# Antibody Fv substitutions against a YcfA-like protein

The binder, an antibody Fv, covered a surface of a Bacillota YcfA-like protein made up of short strands, their adjoining loops and one side of a helix. The heavy chain lay mainly over the strands and loops, and the light chain mainly along the helix. All structures and outcomes here were predictions, with no binding measurements behind them.

Target sequence: MLLGKWDKLIRDILSENKNLRFDDLSKALIKMGYKEYQPKSGGSHYTYRKEKCMPITLPKQQPMNKAYIELVSNAVKQYLETEG

Starting design: VH: DVQLQESGPSLVKPSQTLSLTCSVTGDSELGDMISWIRKFPGNRLEYMGYVLEDGDAGYNPSLKSRISITRDTSKNQYYLDLNSVTTEDTATYYCANQMGEYWGQGTLVTVSA VL: DIVLTQSPATLSVTPGNSVSLSCRASQSVSNNLHWYQQKSHESPRLLIKYASNLESGIPSRFRGRGRGTRFRLSINSVETEDFGMYFCQQTYWESVTFGGGTKLEIK

In silico complex, binder last:
């Protein structure tokens, strides 16, 4: 259940699947311990923060720009090395 | 395509505030985080800090007491203010996007009496 | 702060030969280590992201490798346009830092 869905999400993100959606990336960041902050008035990006780590920003867009997928993919790699 | 450009004074006197602007044109999706970096004489690079779309900023601890990085959401402009400058702040100042794919041309700021 | 130590400080090479540049981190930065080239009077140019990912438009003679604390940038068959400064940068920690640079110059 949780392990199967998490394992698949991790594989998709690590392979940088072009079909990944905002919700996929957001769920992964939250599960890895990032806190989500909604965009302020006039903004379009959600901000994800975790102690001592660079913040990650994601727009709610489709299709998701490759650069954001790459950012989250590397956050997943970091997580798996240290916590996972 | 995206273009970043720094502007501001090229000469600042000691104890004054150095103020620079980064203007971003082209694809607005890349304005979500802008960083400021400077290069000293002798080719040493120093990351100064960033500002996010929501206005939150993070700073190099060595500069934290005298730096401010801000933005104007309506103009795609980002600002660097460095207070109480000394000759050691003489450097070429760059702005860059989050991924480092796009950098401004850089602007040389000399701090001299 | 994470110190990135680049060696050598200067590397002299005849065009056509290959070189390898080193970047060592004072503590692990995982694969969040990036390489930039900067030629005289130009802005830094991103070459490699995340230790080994070649940036679009960068010639395949550039290769990055490494993980954790030890990283290398290789340039196979150096060309005359490759001379200049090379910097590593870590973005694993919020306190982003650059290495001191390696100057690649003609022998």
């Amino acid at each position: 259940m949780l392990l199967g869905k998490w394992d698949k999400l991790i594989r998709d993100i690590l392979s940088e699947n072009k079909n990944l959606r905002f919700d996929d990336l957001s769920k992964a960041l939250i599960k890895m311990g990032y806190k989500e902050y909604q965009p302020k008035s006039g903004g379009s990006h959600y901000t994800y923060r975790k102690e001592k780590c660079m913040p990650i920003t994601l727009p709610k867009q489709q299709p998701m720009n490759k650069a954001y997928i790459e950012l989250v993919s590397n956050a997943v790699k970091q997580y798996l090395e240290t916590e996972g | 395509d995206v273009q970043l450009q720094e502007s501001g004074p090229s000469l600042v006197k000691p104890s004054q505030t150095l103020s620079l602007t980064c203007s971003v044109t082209g694809d607005s999706e890349l304005g979500d985080m802008i960083s400021w970096i400077r290069k000293f004489p002798g080719n040493r690079l120093e990351y100064m800090g960033y500002v996010l779309e929501d206005g939150d900023a993070g700073y190099n601890p060595s500069l934290k007491s005298r730096i401010s990085i801000t933005r104007d959401t309506s103009k795609n402009q980002y600002y660097l203010d460095l207070n109480s400058v000394t000759t050691e702040d003489t450097a070429t100042y760059y702005c860059a996007n989050q991924m480092g794919e796009y950098w401004g041309q850089g602007t040389l700021v000399t701090v001299s009496a | 702060d994470i110190v990135l130590t680049q060696s050598p400080a200067t590397l002299s090479v005849t065009p056509g030969n290959s070189v390898s540049l080193s970047c060592r981190a004072s503590q692990s930065v995982s694969n969040n280590l990036h390489w930039y080239q900067q030629k005289s009077h130009e802005s830094p140019r991103l070459l490699i992201k995340y230790a080994s990912n070649l940036e679009s438009g960068i010639p395949s003679r550039f290769r990055g490798r490494g993980r954790g604390t030890r990283f290398r940038l290789s340039i196979n068959s150096v060309e005359t346009e490759d001379f200049g400064m090379y910097f590593c940068q870590q973005t694993y920690w919020e306190s982003v830092t650059f290495g001191g640079g390696t100057k690649l110059e003609i022998k």

Binder residues carry the prefix H: (heavy) or L: (light), and target residues carry none. Numbering is sequential along each chain and follows no antibody scheme. Each trial was made on, and compared with, the current lead, initially the starting design.

Trial 1. H:p.Tyr50Val / L:p.Ser30Gln weakened predicted binding. In CDR-H2, H:Tyr50 had rested against the loop residues Met54 and Pro55, whereas the shorter valine kept no lasting contact. In CDR-L1, glutamine lay against Glu81 without the serine's hydrogen bond. Losing either the aromatic cover or the polar bond could have been responsible.

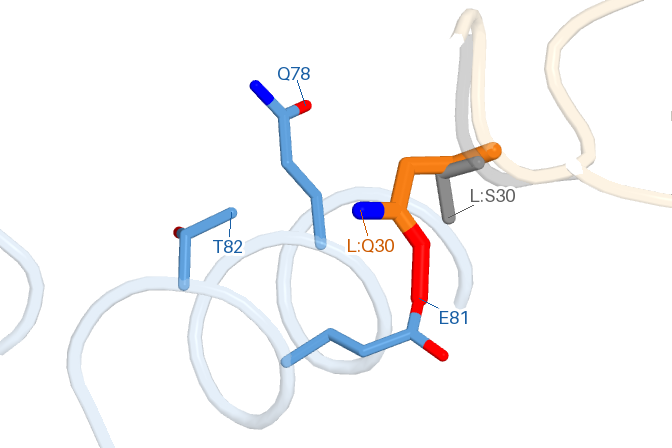
L:p.Ser30Gln near Gln78, Glu81 and Thr82, with the old side chain in gray, the new in orange and target residues in blue. In every panel, a dashed line is a polar contact in that particular model; the description keeps to bonds found in a majority of the models.

Trial 2. H:p.Leu52Glu / L:p.Tyr92Phe was far inferior by the score. H:Leu52 had contacted Pro55, and L:Tyr92, in CDR-L3, had contacted Gln78. The variant could not be placed reliably on the target, so its contacts offered no explanation. A charge beside the nonpolar proline was a plausible cost, but the tyrosine's hydroxyl was lost too.

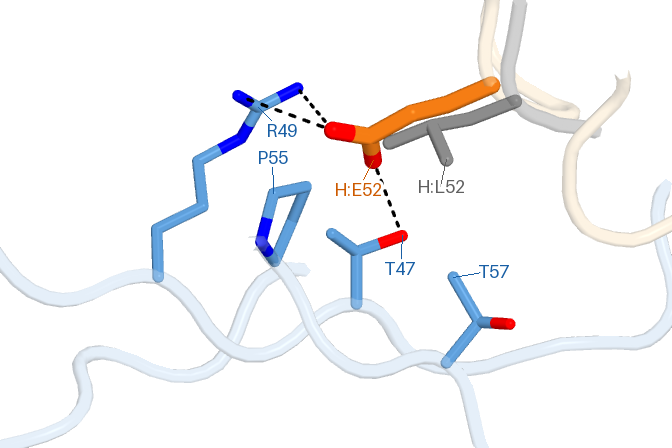
H:p.Leu52Glu with target Thr47, Arg49, Pro55 and Thr57.

Trial 3. H:p.Glu53Asp left predicted binding essentially unchanged. Like glutamate, aspartate at this CDR-H2 position lay against Gly43 and His45 and hydrogen-bonded to the backbone and side chains of Ser44 and His45. The shorter carboxylate apparently served this loop edge equally well. The starting design remained the current lead.

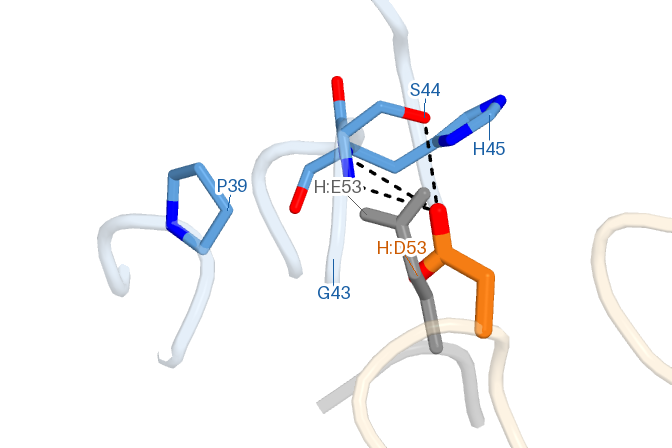
H:p.Glu53Asp with target Pro39, Gly43, Ser44 and His45.

Trial 4. Predicted binding was weaker with H:p.Asp32Val / L:p.Tyr50Leu. Valine in CDR-H1 sat against His45 and Thr57 but could not replace the aspartate's hydrogen bonds to Thr57 and Tyr68. H:Gln98, in CDR-H3, also lost its bond to Thr57. In CDR-L2, leucine kept the tyrosine's contact with Asn74 but not with Glu70. Either site could have contributed.

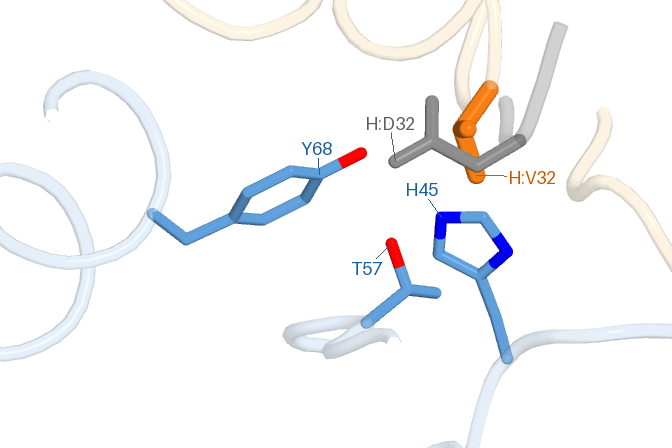
H:p.Asp32Val with target His45, Thr57 and Tyr68.

Trial 5. H:p.Glu29Leu scored about level with the current lead and was not retained. The CDR-H1 glutamate had hydrogen-bonded to Gln61 and, through a backbone bond, to Tyr68. Leucine found no stable partner, and the bond from H:Asp32 to Thr57 also disappeared. These interactions seemed to contribute little on balance.

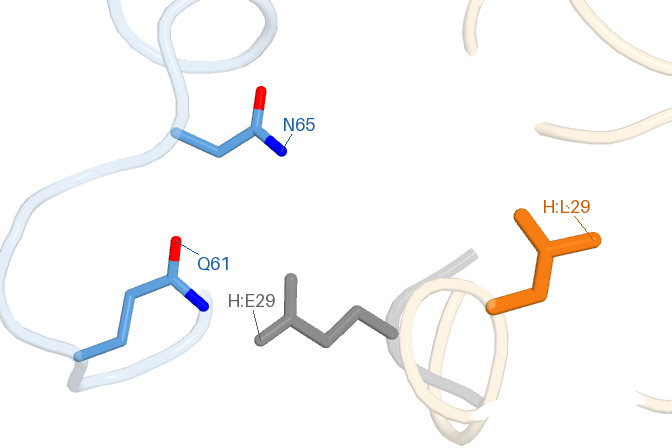
H:p.Glu29Leu with target Gln61 and Asn65.

Trial 6. H:p.Asp32Gly strengthened predicted binding and became the current lead. Glycine gave up the aspartate's hydrogen bonds to Thr57 and Tyr68 and only grazed His45 and Thr57. However, H:Gln98 gained a bond to the Thr57 backbone, and H:Glu29 gained one to Asn65. Removing the side chain may have relieved crowding and let H:Gln98 settle against the strand, which the branched valine would not have allowed.

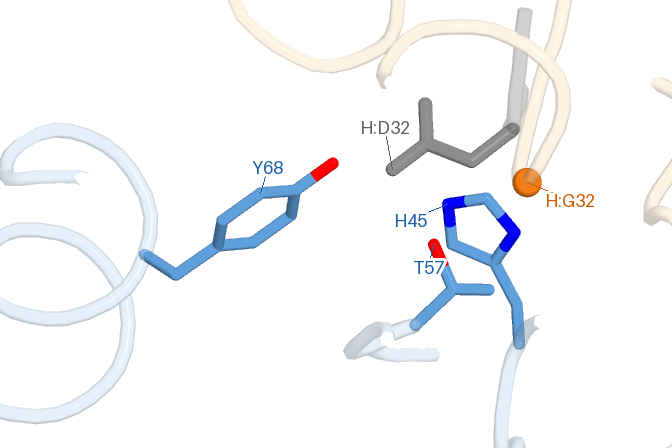
H:p.Asp32Gly with target His45, Thr57 and Tyr68.

Trial 7. With H:p.Tyr50Asp / H:p.Leu52Ile, predicted binding was much weaker. Aspartate scarcely reached Met54, and isoleucine contacted Thr47 and Thr57 instead of Pro55. Both positions thus withdrew from the Met54–Pro55 patch. Together with trial 1, this suggested that the patch needed a large nonpolar surface over it, although neither trial changed H:Tyr50 alone.

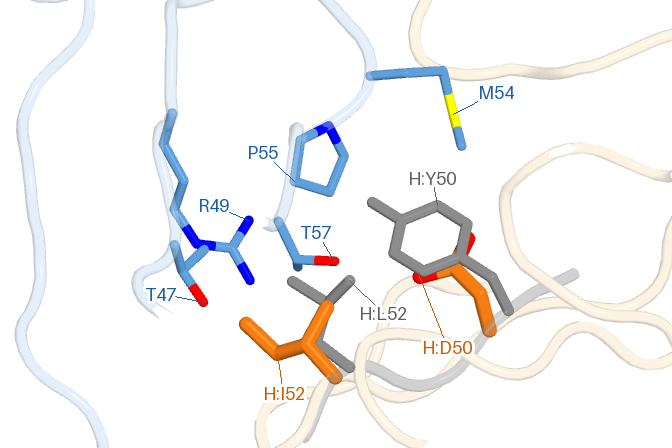
H:p.Tyr50Asp / H:p.Leu52Ile with target Thr47, Arg49, Met54, Pro55 and Thr57.

Trial 8. H:p.Gly32Tyr / H:p.Glu101Trp proved inferior by the score. Neither aromatic residue held a contact, where glycine had brushed His45 and Thr57 and the CDR-H3 glutamate had brushed Ala67. H:Gln98 lost its bonds to both the backbone and side chain of Thr57. This fitted the idea that bulk at H:32 disturbed the glutamine, though the tryptophan could also have been at fault.

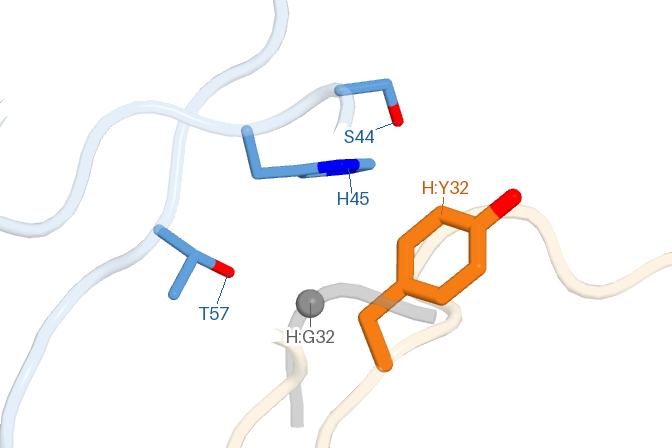
H:p.Gly32Tyr with target Ser44, His45 and Thr57.

Trial 9. H:p.Asp54Thr / L:p.Glu94Ile made no appreciable difference to predicted binding. Threonine in CDR-H2 kept a backbone hydrogen bond with Lys40 but lost the salt bridge to Arg49, which gained a bond from H:Tyr50. Isoleucine in CDR-L3 preserved the backbone-to-backbone bond with Lys52 and spread onto Cys53 and Met54. Either neither charge mattered much, or gains offset losses.

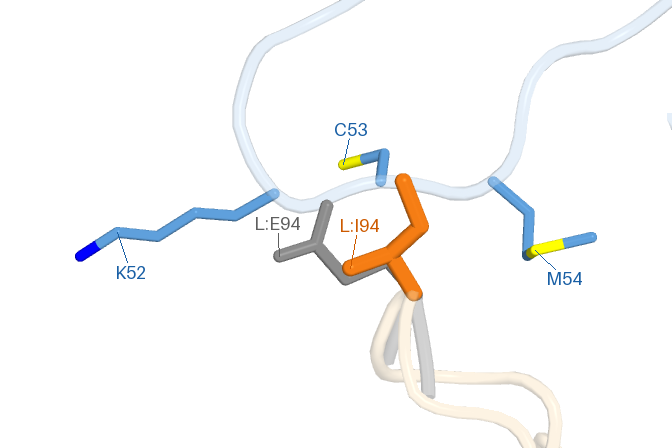
L:p.Glu94Ile with target Lys52, Cys53 and Met54.

Trial 10. The score hardly moved with L:p.Asn53Thr / L:p.Glu94Pro. In CDR-L2, threonine stayed at the fringe near Glu70, much as asparagine had. Proline, which has no backbone NH, lay against Lys52 and Cys53 without the backbone bond to Lys52. That bond therefore appeared dispensable.

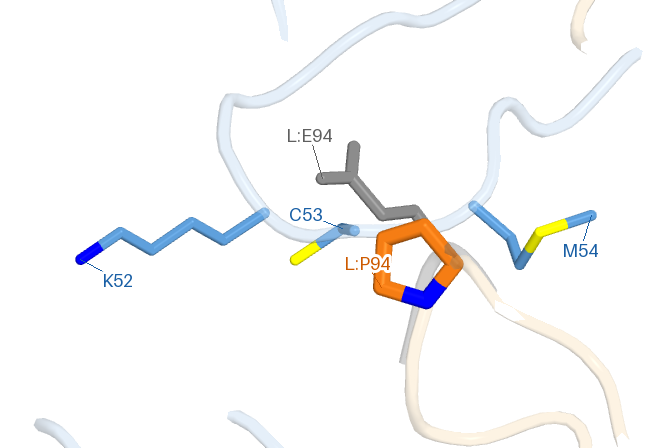
L:p.Glu94Pro with target Lys52, Cys53 and Met54.

Trial 11. H:p.Glu101Val / L:p.Glu94Gly likewise left predicted binding about where it was. Valine lost the glutamate's faint contact with Ala67. Glycine lost the Lys52 backbone bond and only skimmed Lys52, Cys53 and Met54. With isoleucine, proline and glycine all tolerated, L:94 seemed to demand no particular side chain. None of these variants was carried forward.

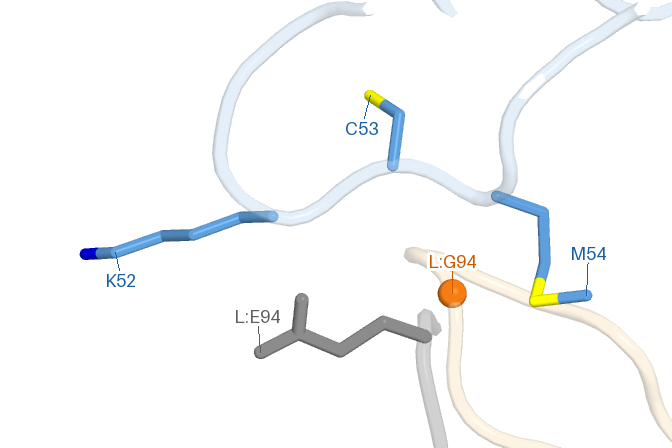
L:p.Glu94Gly with target Lys52, Cys53 and Met54.

Trial 12. Predicted binding became far weaker with H:p.Leu52Asp / L:p.Trp93Tyr. Aspartate left Pro55, contacted Thr47 and formed a salt bridge with Arg49, while H:Asp56 lost its own bridge to that arginine. In CDR-L3, tyrosine was as marginal to Lys52 and Met54 as tryptophan had been. The likelier cause was therefore trading nonpolar packing for another charge in an already acidic loop, echoing trial 2, though this was not isolated.

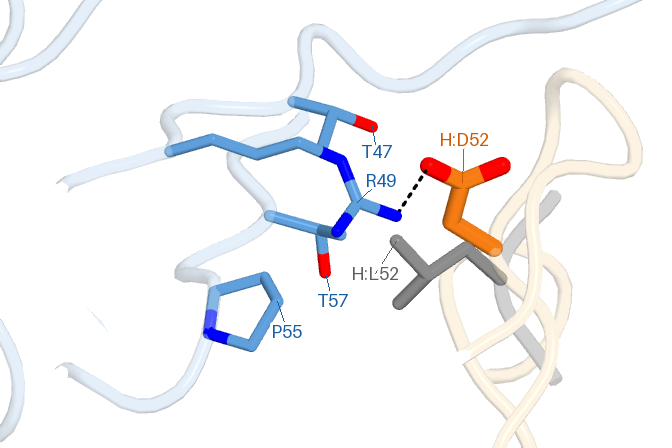
H:p.Leu52Asp with target Thr47, Arg49, Pro55 and Thr57.

Trial 13. H:p.Glu101Leu / L:p.Asn31Phe gave weaker predicted binding. Leucine, like glutamate, made only glancing contact with Ala67. In CDR-L1, phenylalanine leaned on Lys77 in place of the asparagine's hydrogen bond to Asn74. Since valine had been tolerated at H:101, a bulky ring against this polar stretch of helix was the more probable cost.

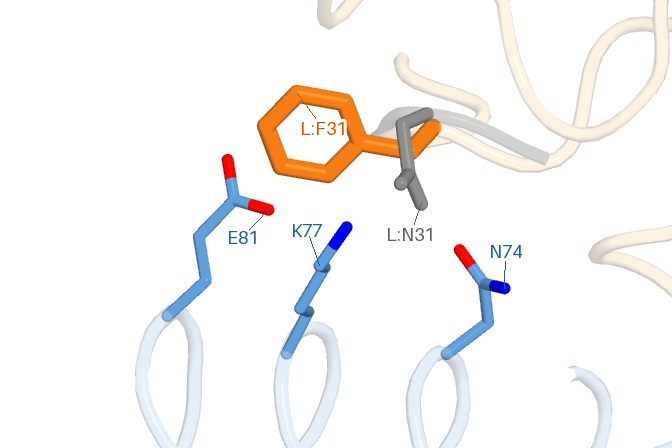
L:p.Asn31Phe with target Asn74, Lys77 and Glu81.

Trial 14. By the score, H:p.Glu53Ser / L:p.Tyr92Phe was inferior to the current lead. Serine kept a bond to the His45 backbone but lost the rest of the glutamate's hold on Gly43, Ser44 and His45. Phenylalanine still lay against Gln78. The visible loss was at H:53, but the missing tyrosine hydroxyl, shared with trial 2, could also have mattered.

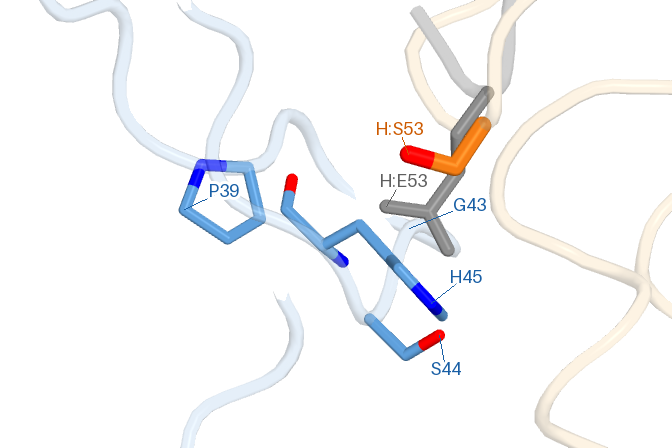
H:p.Glu53Ser with target Pro39, Gly43, Ser44 and His45.

Trial 15. L:p.Asn32Ser brought no clear change in predicted binding and was not kept. The CDR-L1 asparagine had hardly reached Gln78, whereas serine hydrogen-bonded to it, as did the neighbouring L:Asn31. Such bonds on a polar helix may simply have replaced bonds to water, for little net return.

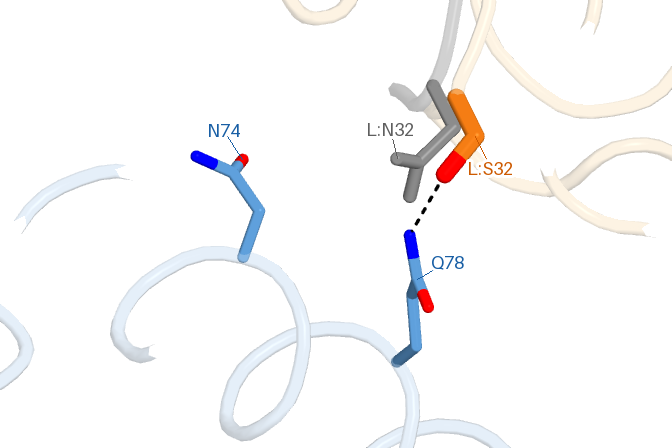
L:p.Asn32Ser with target Asn74 and Gln78.

Trial 16. H:p.Glu29Asp / H:p.Asp56Tyr was superior by the score and became the current lead. Aspartate kept the backbone bonds with His45 and Tyr68, left Asn65, and added hydrogen bonds to Gln61 and Tyr68 while lying against the latter. In CDR-H2, tyrosine replaced a salt bridge to Arg49 with packing, which suits arginine's flat, charged end. H:Leu52 and H:Asp54 also picked up Thr47. The gain could not be assigned to either substitution alone.

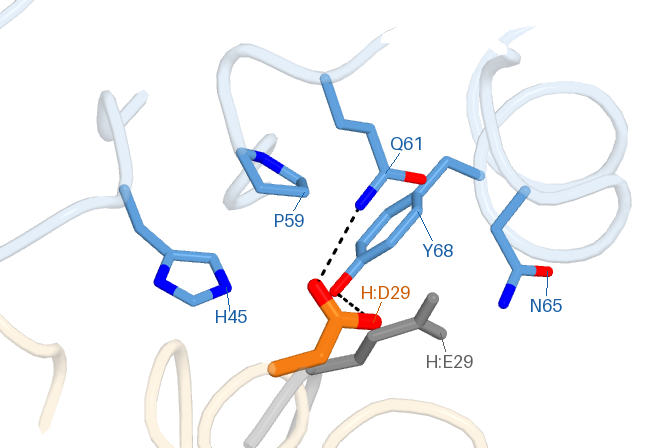
H:p.Glu29Asp with target His45, Pro59, Gln61, Asn65 and Tyr68.

Trial 17. Predicted binding was stronger with H:p.Met99Leu / L:p.Val96Ala, and both were carried forward. In CDR-H3, methionine had pressed on Ala67 and Tyr68, whereas leucine only grazed Ala67 and Leu71. In CDR-L3, alanine kept the valine's contact with Met54, which framework H:Tyr47 now also reached. L:Ser28 and L:Ser30 gained backbone bonds with Gln78, while L:Asn31 lost its bond to Asn74. The changes may have let the Fv reseat, since the substituted residues' own contacts did not explain the gain.

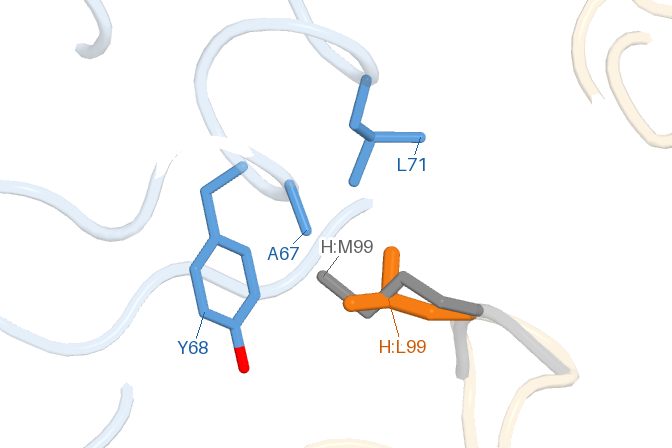
H:p.Met99Leu with target Ala67, Tyr68 and Leu71.

Trial 18. H:p.Asp29Tyr / H:p.Glu53Thr was roughly even with the current lead by the score and was not adopted. Tyrosine lay against Tyr68 without the aspartate's hydrogen bonds. Threonine lost Gly43 and Ser44 but contacted Pro39 and His45 and kept a bond to the His45 backbone. New packing may have offset the polar losses, so neither carboxylate looked essential.

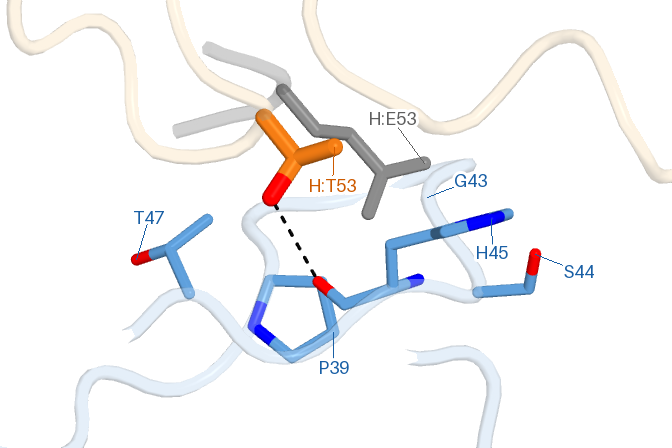
H:p.Glu53Thr with target Pro39, Gly43, Ser44, His45 and Thr47.

The best design overall came from trial 17 and carried H:p.Glu29Asp / H:p.Asp32Gly / H:p.Asp56Tyr / H:p.Met99Leu / L:p.Val96Ala. Its predicted binding was far stronger than that of the starting design, and its interface was modelled with confidence.

Final design: VH: DVQLQESGPSLVKPSQTLSLTCSVTGDSDLGGMISWIRKFPGNRLEYMGYVLEDGYAGYNPSLKSRISITRDTSKNQYYLDLNSVTTEDTATYYCANQLGEYWGQGTLVTVSA VL: DIVLTQSPATLSVTPGNSVSLSCRASQSVSNNLHWYQQKSHESPRLLIKYASNLESGIPSRFRGRGRGTRFRLSINSVETEDFGMYFCQQTYWESATFGGGTKLEIK

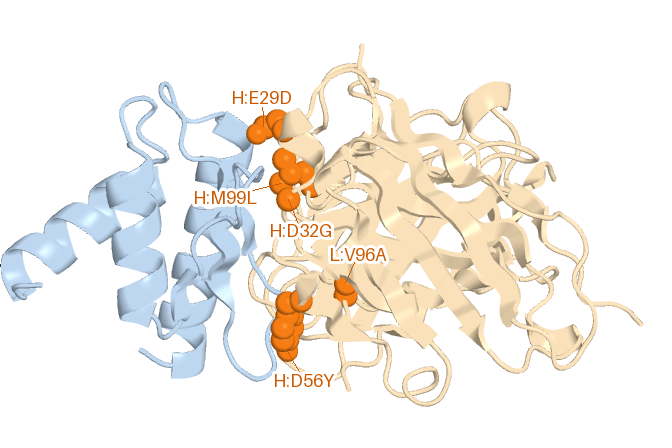
The final complex, with the target in pale blue, the binder in pale orange and side chains that differ from the start as orange spheres.

The predictions favored nonpolar cover for the target's Met54–Pro55 patch, supplied by H:Tyr50 and H:Leu52 with H:Tyr47 and a small L:Ala96 alongside. On the strands, they favored glycine at H:32, the only substitution that helped on its own, with H:Gln98 bonded to Thr57. The Gly43–His45 edge suited a hydrogen-bonding residue at H:53, whether glutamate, aspartate or, in one pairing, threonine. Tyrosine at H:56 against Arg49 and aspartate at H:29 against His45 and Tyr68 were favored together.

Along the helix, the best design used small polar CDR-L1 residues against Asn74, Gln78 and Glu81, with tyrosines at L:50 and L:92 and leucine at H:99. Framework L:Lys49 and L:Arg67 formed salt bridges with Glu70 and Glu81, although neither was varied. L:94 was permissive.

The predictions argued against acidic residues at H:50 or H:52, a short side chain at H:50, and bulk at H:32 or L:31, and they suggested caution over removing the L:Tyr92 hydroxyl. These warnings all rested on paired substitutions. Extra hydrogen bonds or salt bridges were not in themselves a reliable route to stronger predicted binding.